# Nanobody variants against a bacterial DUF559 domain-containing protein

Target sequence: MKSELERRFLQHLYETGRRLPDQAQPLLPDYPARPDFYYEEARACVFCDGPVHDQPEVRAEDDRVRGDLRDLGYRMIVIRYDQDLEEQTQKYADVFG

Starting nanobody, numbered sequentially along the chain: QVQLQESGGGLVQAGGSLRLSCAASGTTFRIIAMGWYRQAPGKEREFVAAISRRGLTLYADSVKGRFTISRDNAKNTVYLQMNSLKPEDTAVYYCAVTVEDDDDGTIYRYWGQGTQVTVSS

Modelled complex:
């Protein structure tokens, strides 16, 4: 678990008055993957990507999994460690509020 | 309008426990998050814990492992179980809830009046 980025993300959502996710690391019914967070009404998967996700082999696996989820009709939201949290969450106000 | 009623504060010895409660009442709202902040004298108000509509919890590092947040959706009530209390936990604790208007989806934040927690050594 990428607890620091995930914690910062959740705390930011709460402190700025936005929607918190419905689930953390749920097992999805139609794909063997666990997003970091999930919003039921939006069918949105959130991934919090720390620095390890800049490694080529991790990126390749990320691309495969996230592409598969997108093909299944999930919305994909990636929150990166190296970008401003408010700017990233503001982009998805239809999901986060 | 949403109204918040906090209870459960008081004086306790270090190492002791307290349970705070905050009940939300009012009309035409959906509670999407409930939580607690605290403010010690001369300090800024700080985040303590929050819980989502479906029970996902979040804690400040300073309280993790000692405090437990929970909610009773039937009563629109959030609880903060505070164990292993320390003098530095002494503060006024504020309930804060986030609601969504059923009609247009506007999101509002409401605050309780605060309840004093004092931990003596």
């Amino acid at each position: 678990m990428k607890s620091e980025l995930e914690r910062r993300f959740l705390q930011h959502l709460y402190e700025t008055g936005r929607r918190l996710p419905d689930q953390a690391q749920p097992l999805l019914p139609d794909y063997p993957a666990r997003p970091d967070f999930y919003y039921e009404e939006a069918r949105a998967c959130v991934f919090c990507d720390g620095p390890v996700h800049d490694q080529p082999e991790v990126r390749a696996e990320d691309d495969r999994v996230r592409g598969d989820l997108r093909d299944l009709g999930y919305r994909m939201i990636v929150i990166r460690y190296d970008q401003d949290l408010e700017e990233q969450t503001q982009k998805y106000a239809d999901v986060f509020g | 309008q949403v109204q918040l009623q906090e209870s459960g504060g008081g004086l306790v010895q270090a190492g002791g426990s307290l349970r705070l409660s905050c009940a939300a009442s009012g009309t035409t709202f959906r509670i999407i998050a409930m939580g607690w902040y605290r403010q010690a004298p001369g300090k800024e108000r700080e985040f303590v814990a929050a819980i989502s509509r479906r029970g996902l919890t979040l804690y400040a590092d300073s309280v993790k492992g000692r405090f437990t947040i929970s909610r009773d959706n039937a009563k629109n009530t959030v609880y903060l179980q505070m164990n292993s209390l320390k003098p530095e936990d002494t503060a006024v604790y504020y309930c804060a809830v986030t609601v969504e208007d059923d009609d247009d989806g506007t999101i509002y934040r409401y605050w309780g009046q605060g309840t004093q927690v004092t931990v003596s050594s």

All structures and binding outcomes here were predicted computationally, and none was measured in an experiment.

## A33F/M34R/R54A

In the binder's CDR1, A33 lay against target Y14 and L20, while M34 grazed target Y14. In CDR2, R54 rested on target D22 and formed a salt bridge with target E40.

The modelled interaction became far weaker than for the starting design, the first reference. No reliable pose emerged. Crowding at 33, an awkward charge at 34 or the missing salt bridge could each have contributed.

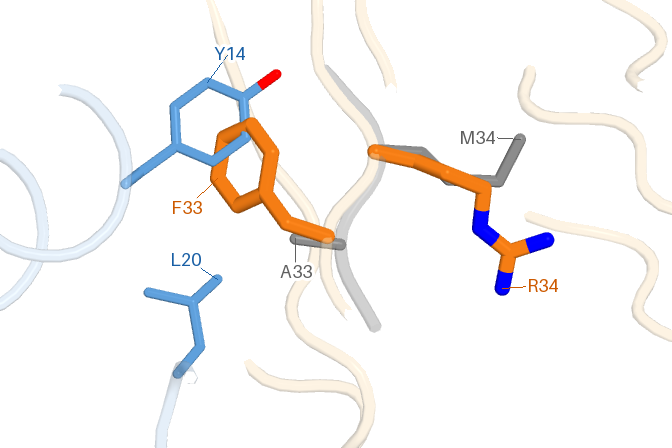
A33F and M34R are laid onto the earlier pose near target Y14 and L20, with old side chains gray, new ones orange and target residues blue. Here and below, any dashes link polar atoms that lie close in one sampled model; the text goes by what most predictions agree on, which may be fewer bonds.

## S52I/L58T/R109Q

Binder S52 touched target L20 and hydrogen-bonded to the backbone of target P21. L58 covered target L10 and Q11, and R109 in CDR3 hydrogen-bonded to the target Y14 backbone.

These swaps were computed to be highly unfavorable, and the binder could not be placed with confidence. Isoleucine may have been too bulky at 52, and threonine offered less nonpolar surface at 58.

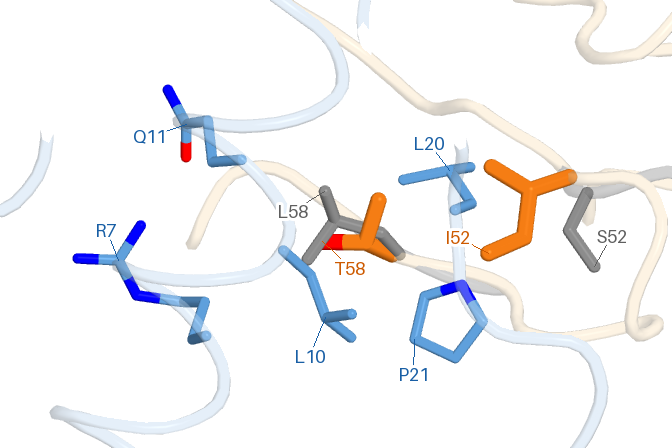
L58T and S52I are superimposed on the earlier pose beside target L10, Q11, L20 and P21.

## A50G/S52R/L58F

Binder A50 sat against target Y14, S52 against target L20 and P21, and L58 against target L10 and Q11.

Predicted binding weakened sharply, leaving no trustworthy pose. The variant removed a methyl group from one contact and enlarged two others, plausibly spoiling a close fit.

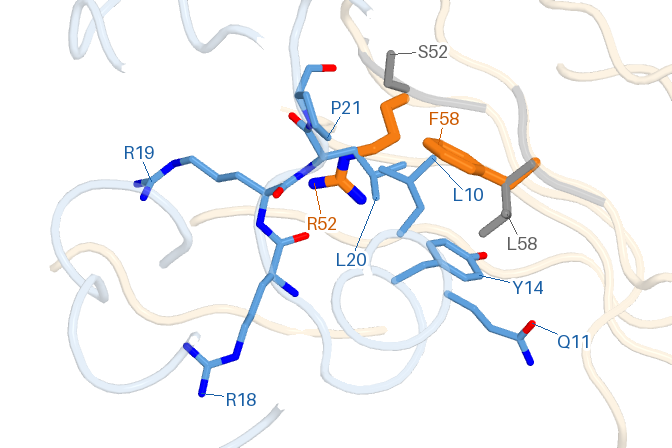
S52R and L58F are overlaid on the earlier pose near target L10, Q11, L20 and P21.

## R54H/L56I/E100D

Binder R54 paired with target E40, L56 nestled against target L10, P21 and F37, and E100 in CDR3 formed a salt bridge with target R19.

The modelled interaction got much weaker, with no dependable pose. Even similar residues differ in useful ways: aspartate has less reach than glutamate, and isoleucine branches earlier than leucine. Histidine is also mostly uncharged, so all three swaps were suspects.

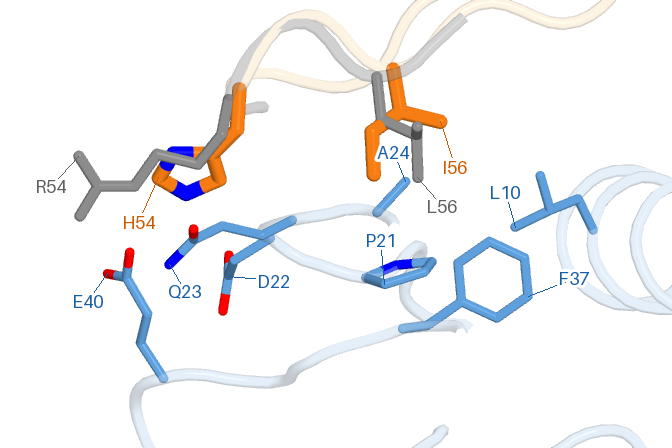
L56I and R54H are shown with target L10, P21, D22, F37 and E40.

## T98E/E100P

Binder T98 rested on target G17, close to the bridge between binder E100 and target R19.

The pair was computed to be strongly unfavorable, and its placement was uncertain. Proline removed the charge and may have constrained CDR3, while glutamate may have fitted poorly against the target backbone.

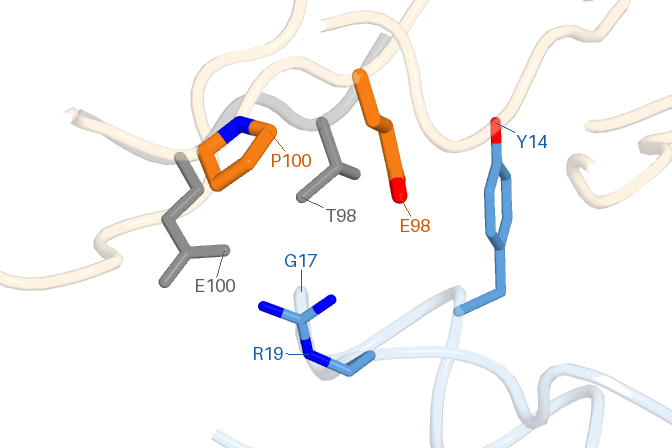
T98E and E100P appear beside target Y14, G17 and R19.

## R53S/L58A/T98E

Binder R53 formed a salt bridge with target D22, L58 touched target L10 and Q11, and T98 met target G17.

A large drop in predicted binding followed, without a credible pose. The variant gave up both a charge pair and most of a hydrophobic side chain, so T98E could not be singled out.

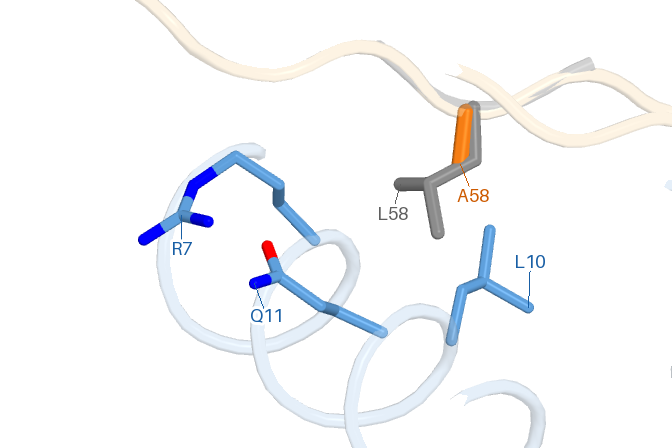
L58A is placed on the earlier pose near target R7, L10 and Q11.

## G35I

Binder G35 hydrogen-bonded to target Y14 through its backbone.

This one swap made the modelled interaction far weaker and left the pose unresolved. Glycine probably left room for the tyrosine to reach the binder's backbone, and isoleucine would have filled that space.

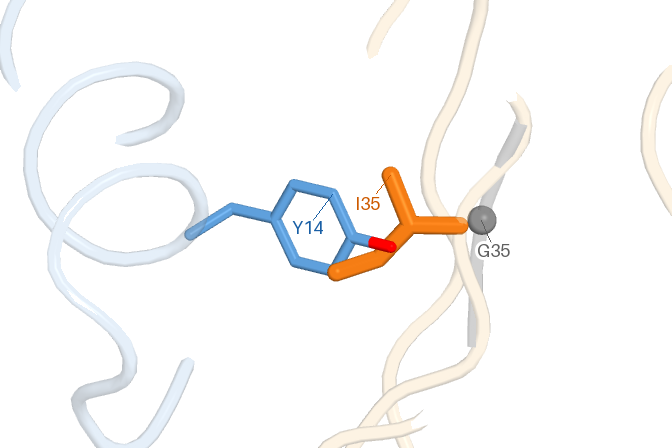
G35I is laid onto the earlier pose next to target Y14.

## I51Y

Binder I51 in CDR2 made only glancing contact with target L20.

Tyrosine was computed to be very unfavorable, giving no reliable pose. The contacts did not explain this. The position usually faces a nanobody's core, so a large ring may have distorted CDR2.

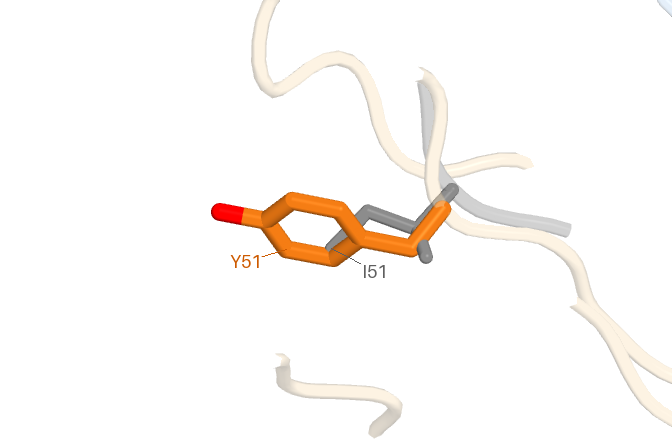
I51Y is overlaid on the earlier pose, with no target residue near enough to draw.

## I51H/R53F/E100D

Binder I51 brushed target L20, while R53 and E100 formed salt bridges with target D22 and R19, respectively.

The modelled interaction weakened greatly, and no convincing pose was found. One bridge lost its charge, the other had its acid shortened, and a polar ring entered a probably buried site.

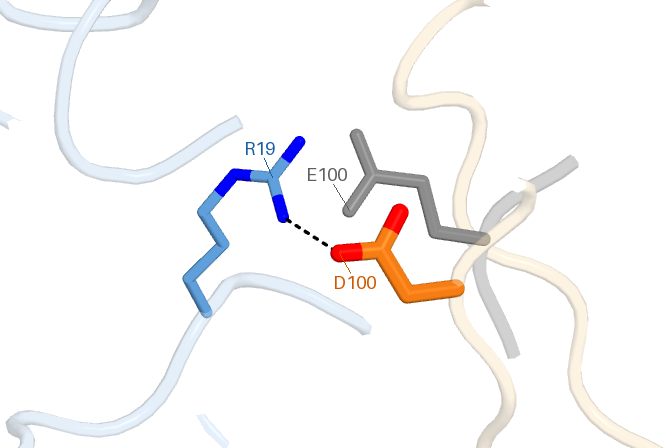
E100D is shown beside target R19.

## S52H/T98D

Binder S52 lay against target L20 and P21, and T98 against target G17.

Predicted binding was again much weaker, with no settled pose. Every larger residue at 52 and every acid at 98 had now accompanied a large loss, though never as a lone swap.

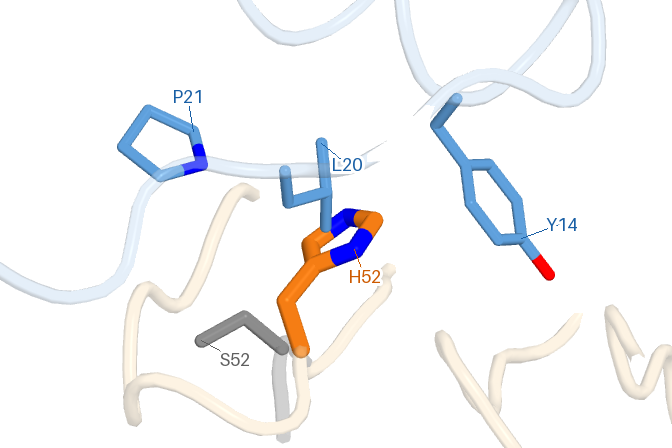
S52H is superimposed on the earlier pose near target Y14, L20 and P21.

## G35A/A50I/L58Y

Binder G35 and A50 both met target Y14, and L58 covered target L10 and Q11.

The modelled interaction stayed about as strong, and the reference was kept. However, the binder adopted a different pose: I50 touched target D30 and L72, Y58 touched target Y31 and P32, and A35 had no consistent partner. The added bulk probably did not fit the original site.

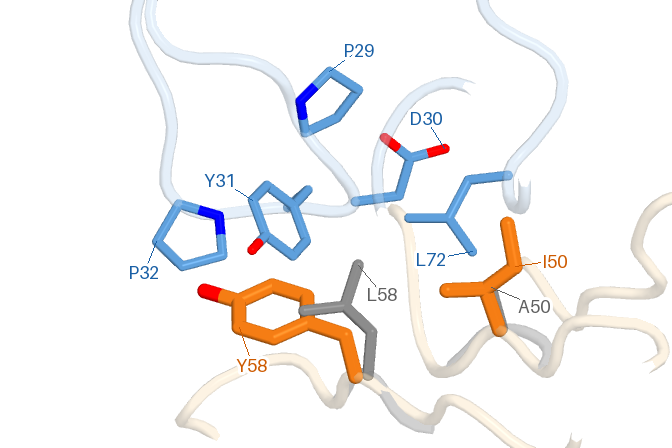
L58Y and A50I are shown near target D30, Y31, P32 and L72, with the old binder laid onto the new pose.

## R30K/R54Y

Binder R30 formed a salt bridge with target E41, and R54 formed one with target E40 while resting on target D22.

The swaps were computed to be unfavorable. Y54 still lay against target D22, but K30 made no lasting contact. Losing both bridges to this acidic patch was the likely cost.

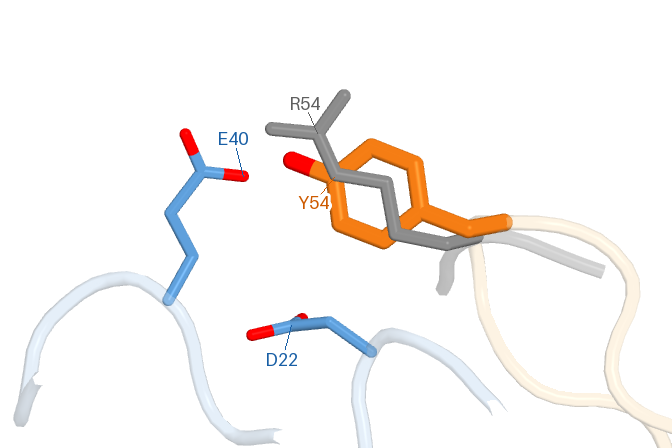
R54Y appears with target D22 and E40.

## I107L

Binder I107 in CDR3 only skimmed target G17 and G97.

With leucine, the modelled interaction got stronger, and this variant became the reference. L107 lay against target R18 and R19. Its branch point, farther from the backbone, probably suited the nonpolar stems of those arginines.

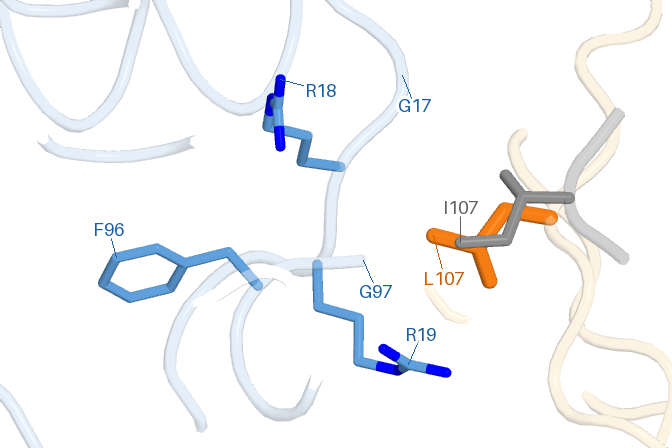
I107L is shown among target G17, R18, R19, F96 and G97.

## R54K/R109S

Binder R54 engaged target D22 and E40. R109 leaned on target Y14 and hydrogen-bonded to its backbone.

The pair was computed to be favorable and was carried forward. K54 preserved both contacts, while S109 merely brushed target G17. The contacts did not explain the gain, but the R109 hydrogen bond appeared dispensable.

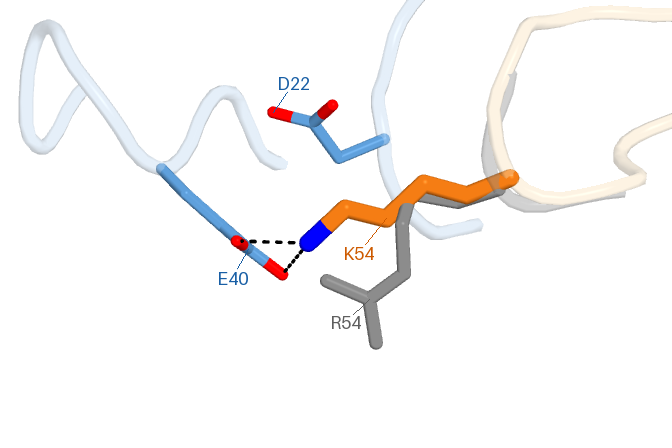
R54K is drawn beside target D22 and E40.

## A50F/E100Y

Binder A50 touched target Y14, and E100 paired with target R19.

Predicted binding fell far below the reference. F50 reached target L10, Y14 and L20, but the pose shifted and Y100 scarcely met target R19. Binder R30 and R53 lost their salt bridges, and binder I32 left target R19. The ring at 50 may have wedged the binder out of position, compounding the lost charge at 100.

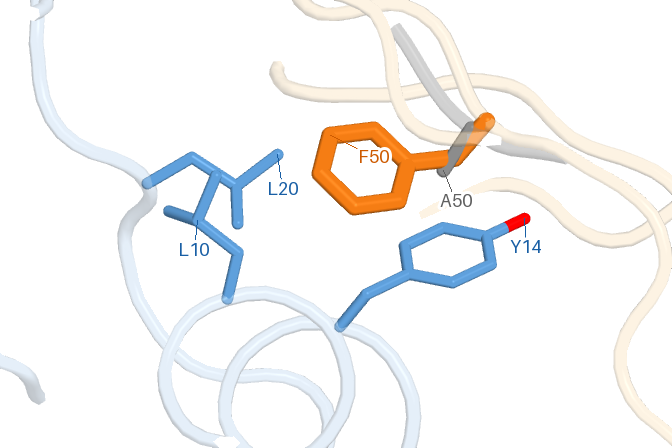
A50F is shown with target L10, Y14 and L20.

## K54R/G105D/S109R

Binder K54 engaged target D22 and E40, the G105 backbone hydrogen-bonded to target R19, and S109 grazed target G17.

The modelled interaction got weaker. Both arginines resumed their earlier contacts, and binder S52 regained a hydrogen bond to the target P21 backbone, but D105 hardly touched target R19. Glycine may have allowed the loop shape needed for that backbone bond, although the restored arginines could also have contributed to the loss.

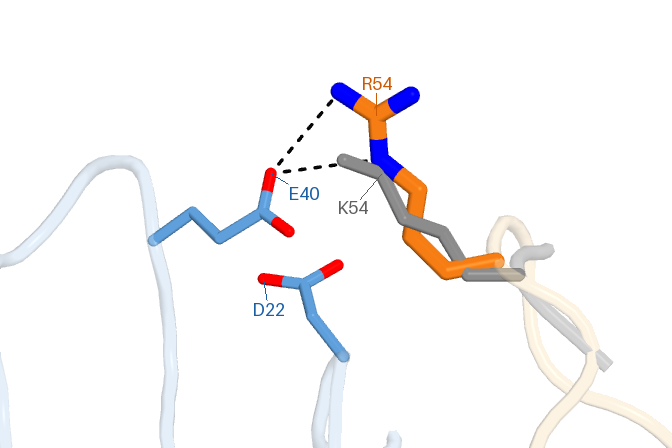
K54R appears next to target D22 and E40.

## T57W/Y59N/D104T

Binder T57 and D104 had no persistent target contacts, and Y59 just reached target R7.

Together the swaps were computed to be favorable, giving a new reference. W57 made a backbone hydrogen bond to target K2, N59 still grazed target R7, and T104 stayed free. Binder T98 lost contact with target G17. The new bond may have helped, but no swap was isolated.

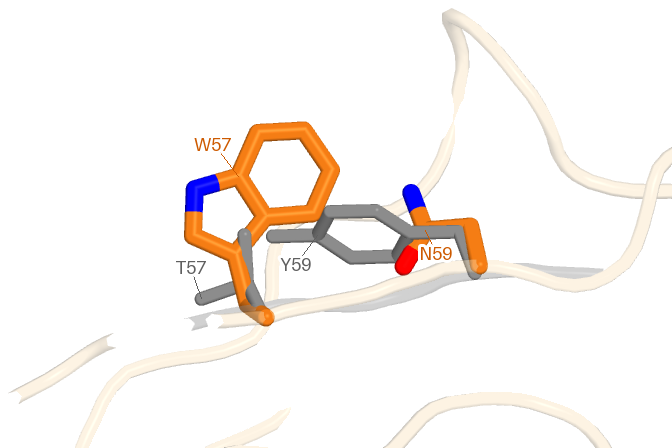
Y59N and T57W are shown, with no target residue close enough to include.

## S52G/K54R/D102R

Binder S52 rested on target L20, K54 engaged target D22 and E40, and D102 had no regular partner.

The modelled interaction strengthened, and all three swaps were kept. G52 and R102 lightly touched target L20 and E41, respectively, and R54 retained the lysine's contacts. Binder R53 gained a bridge to target E40, while binder A33 lost target L20. Extra room at 52 and more positive charge near the acids were both plausible causes.

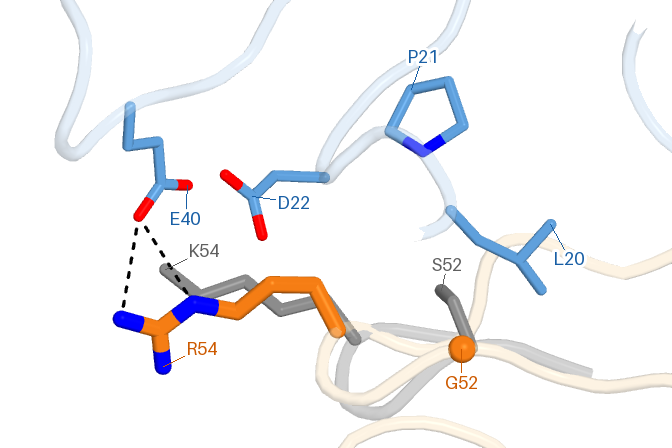
K54R and S52G are drawn with target L20, P21, D22 and E40.

## G35Y/I51M/L58I

The binder G35 backbone bonded to target Y14, I51 brushed target L20, and L58 covered target L10 and Q11.

This variant was computed to be highly unfavorable and took a different pose. Y35 hydrogen-bonded to target R43 and the target L72 backbone, I58 touched target D30, and M51 had no stable contact. As before, a side chain at 35 seemed incompatible with the original site.

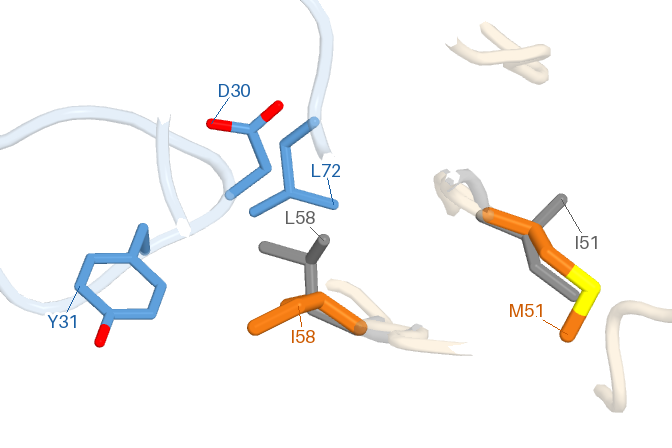
L58I and I51M are shown near target D30, Y31 and L72, with the old binder laid onto the new pose.

## The final design and what the predictions favor

The best design was the reference left by S52G/K54R/D102R. It differed from the start by S52G/T57W/Y59N/D102R/D104T/I107L/R109S and had a confidently modelled interface, with far stronger predicted binding.

Final sequence: QVQLQESGGGLVQAGGSLRLSCAASGTTFRIIAMGWYRQAPGKEREFVAAIGRRGLWLNADSVKGRFTISRDNAKNTVYLQMNSLKPEDTAVYYCAVTVEDRDTGTLYSYWGQGTQVTVSS

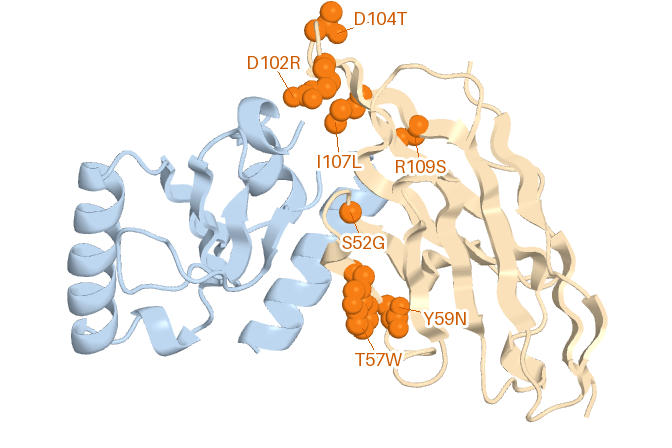
The final complex shows the target in pale blue, the binder in pale orange and the side chains changed from the start as orange spheres.

The predictions favored room for target Y14, which bonded to the backbone of binder G35 and A96 and was surrounded by binder A33, Y37, F47 and A50. Nearby, binder L56 covered target P21 and F37, and binder L58 covered target L10 and Q11. Glycine or serine suited binder position 52.

Charge was best matched locally. Binder R30, R53 and a basic residue at 54 faced target D22, E40 and E41, while binder D61 paired with target R7. Target R19 was served by the charge of binder E100, the backbone of G105 and the nonpolar side chains of I32 and L107.

The clearest things to avoid were a side chain at binder position 35 and a ring at 51. With less certainty, because these swaps came in groups, the predictions also disfavored bulk at 50 or 52, acids at 98, replacing L58 or E100, and removing positive charge opposite the target's acidic patch.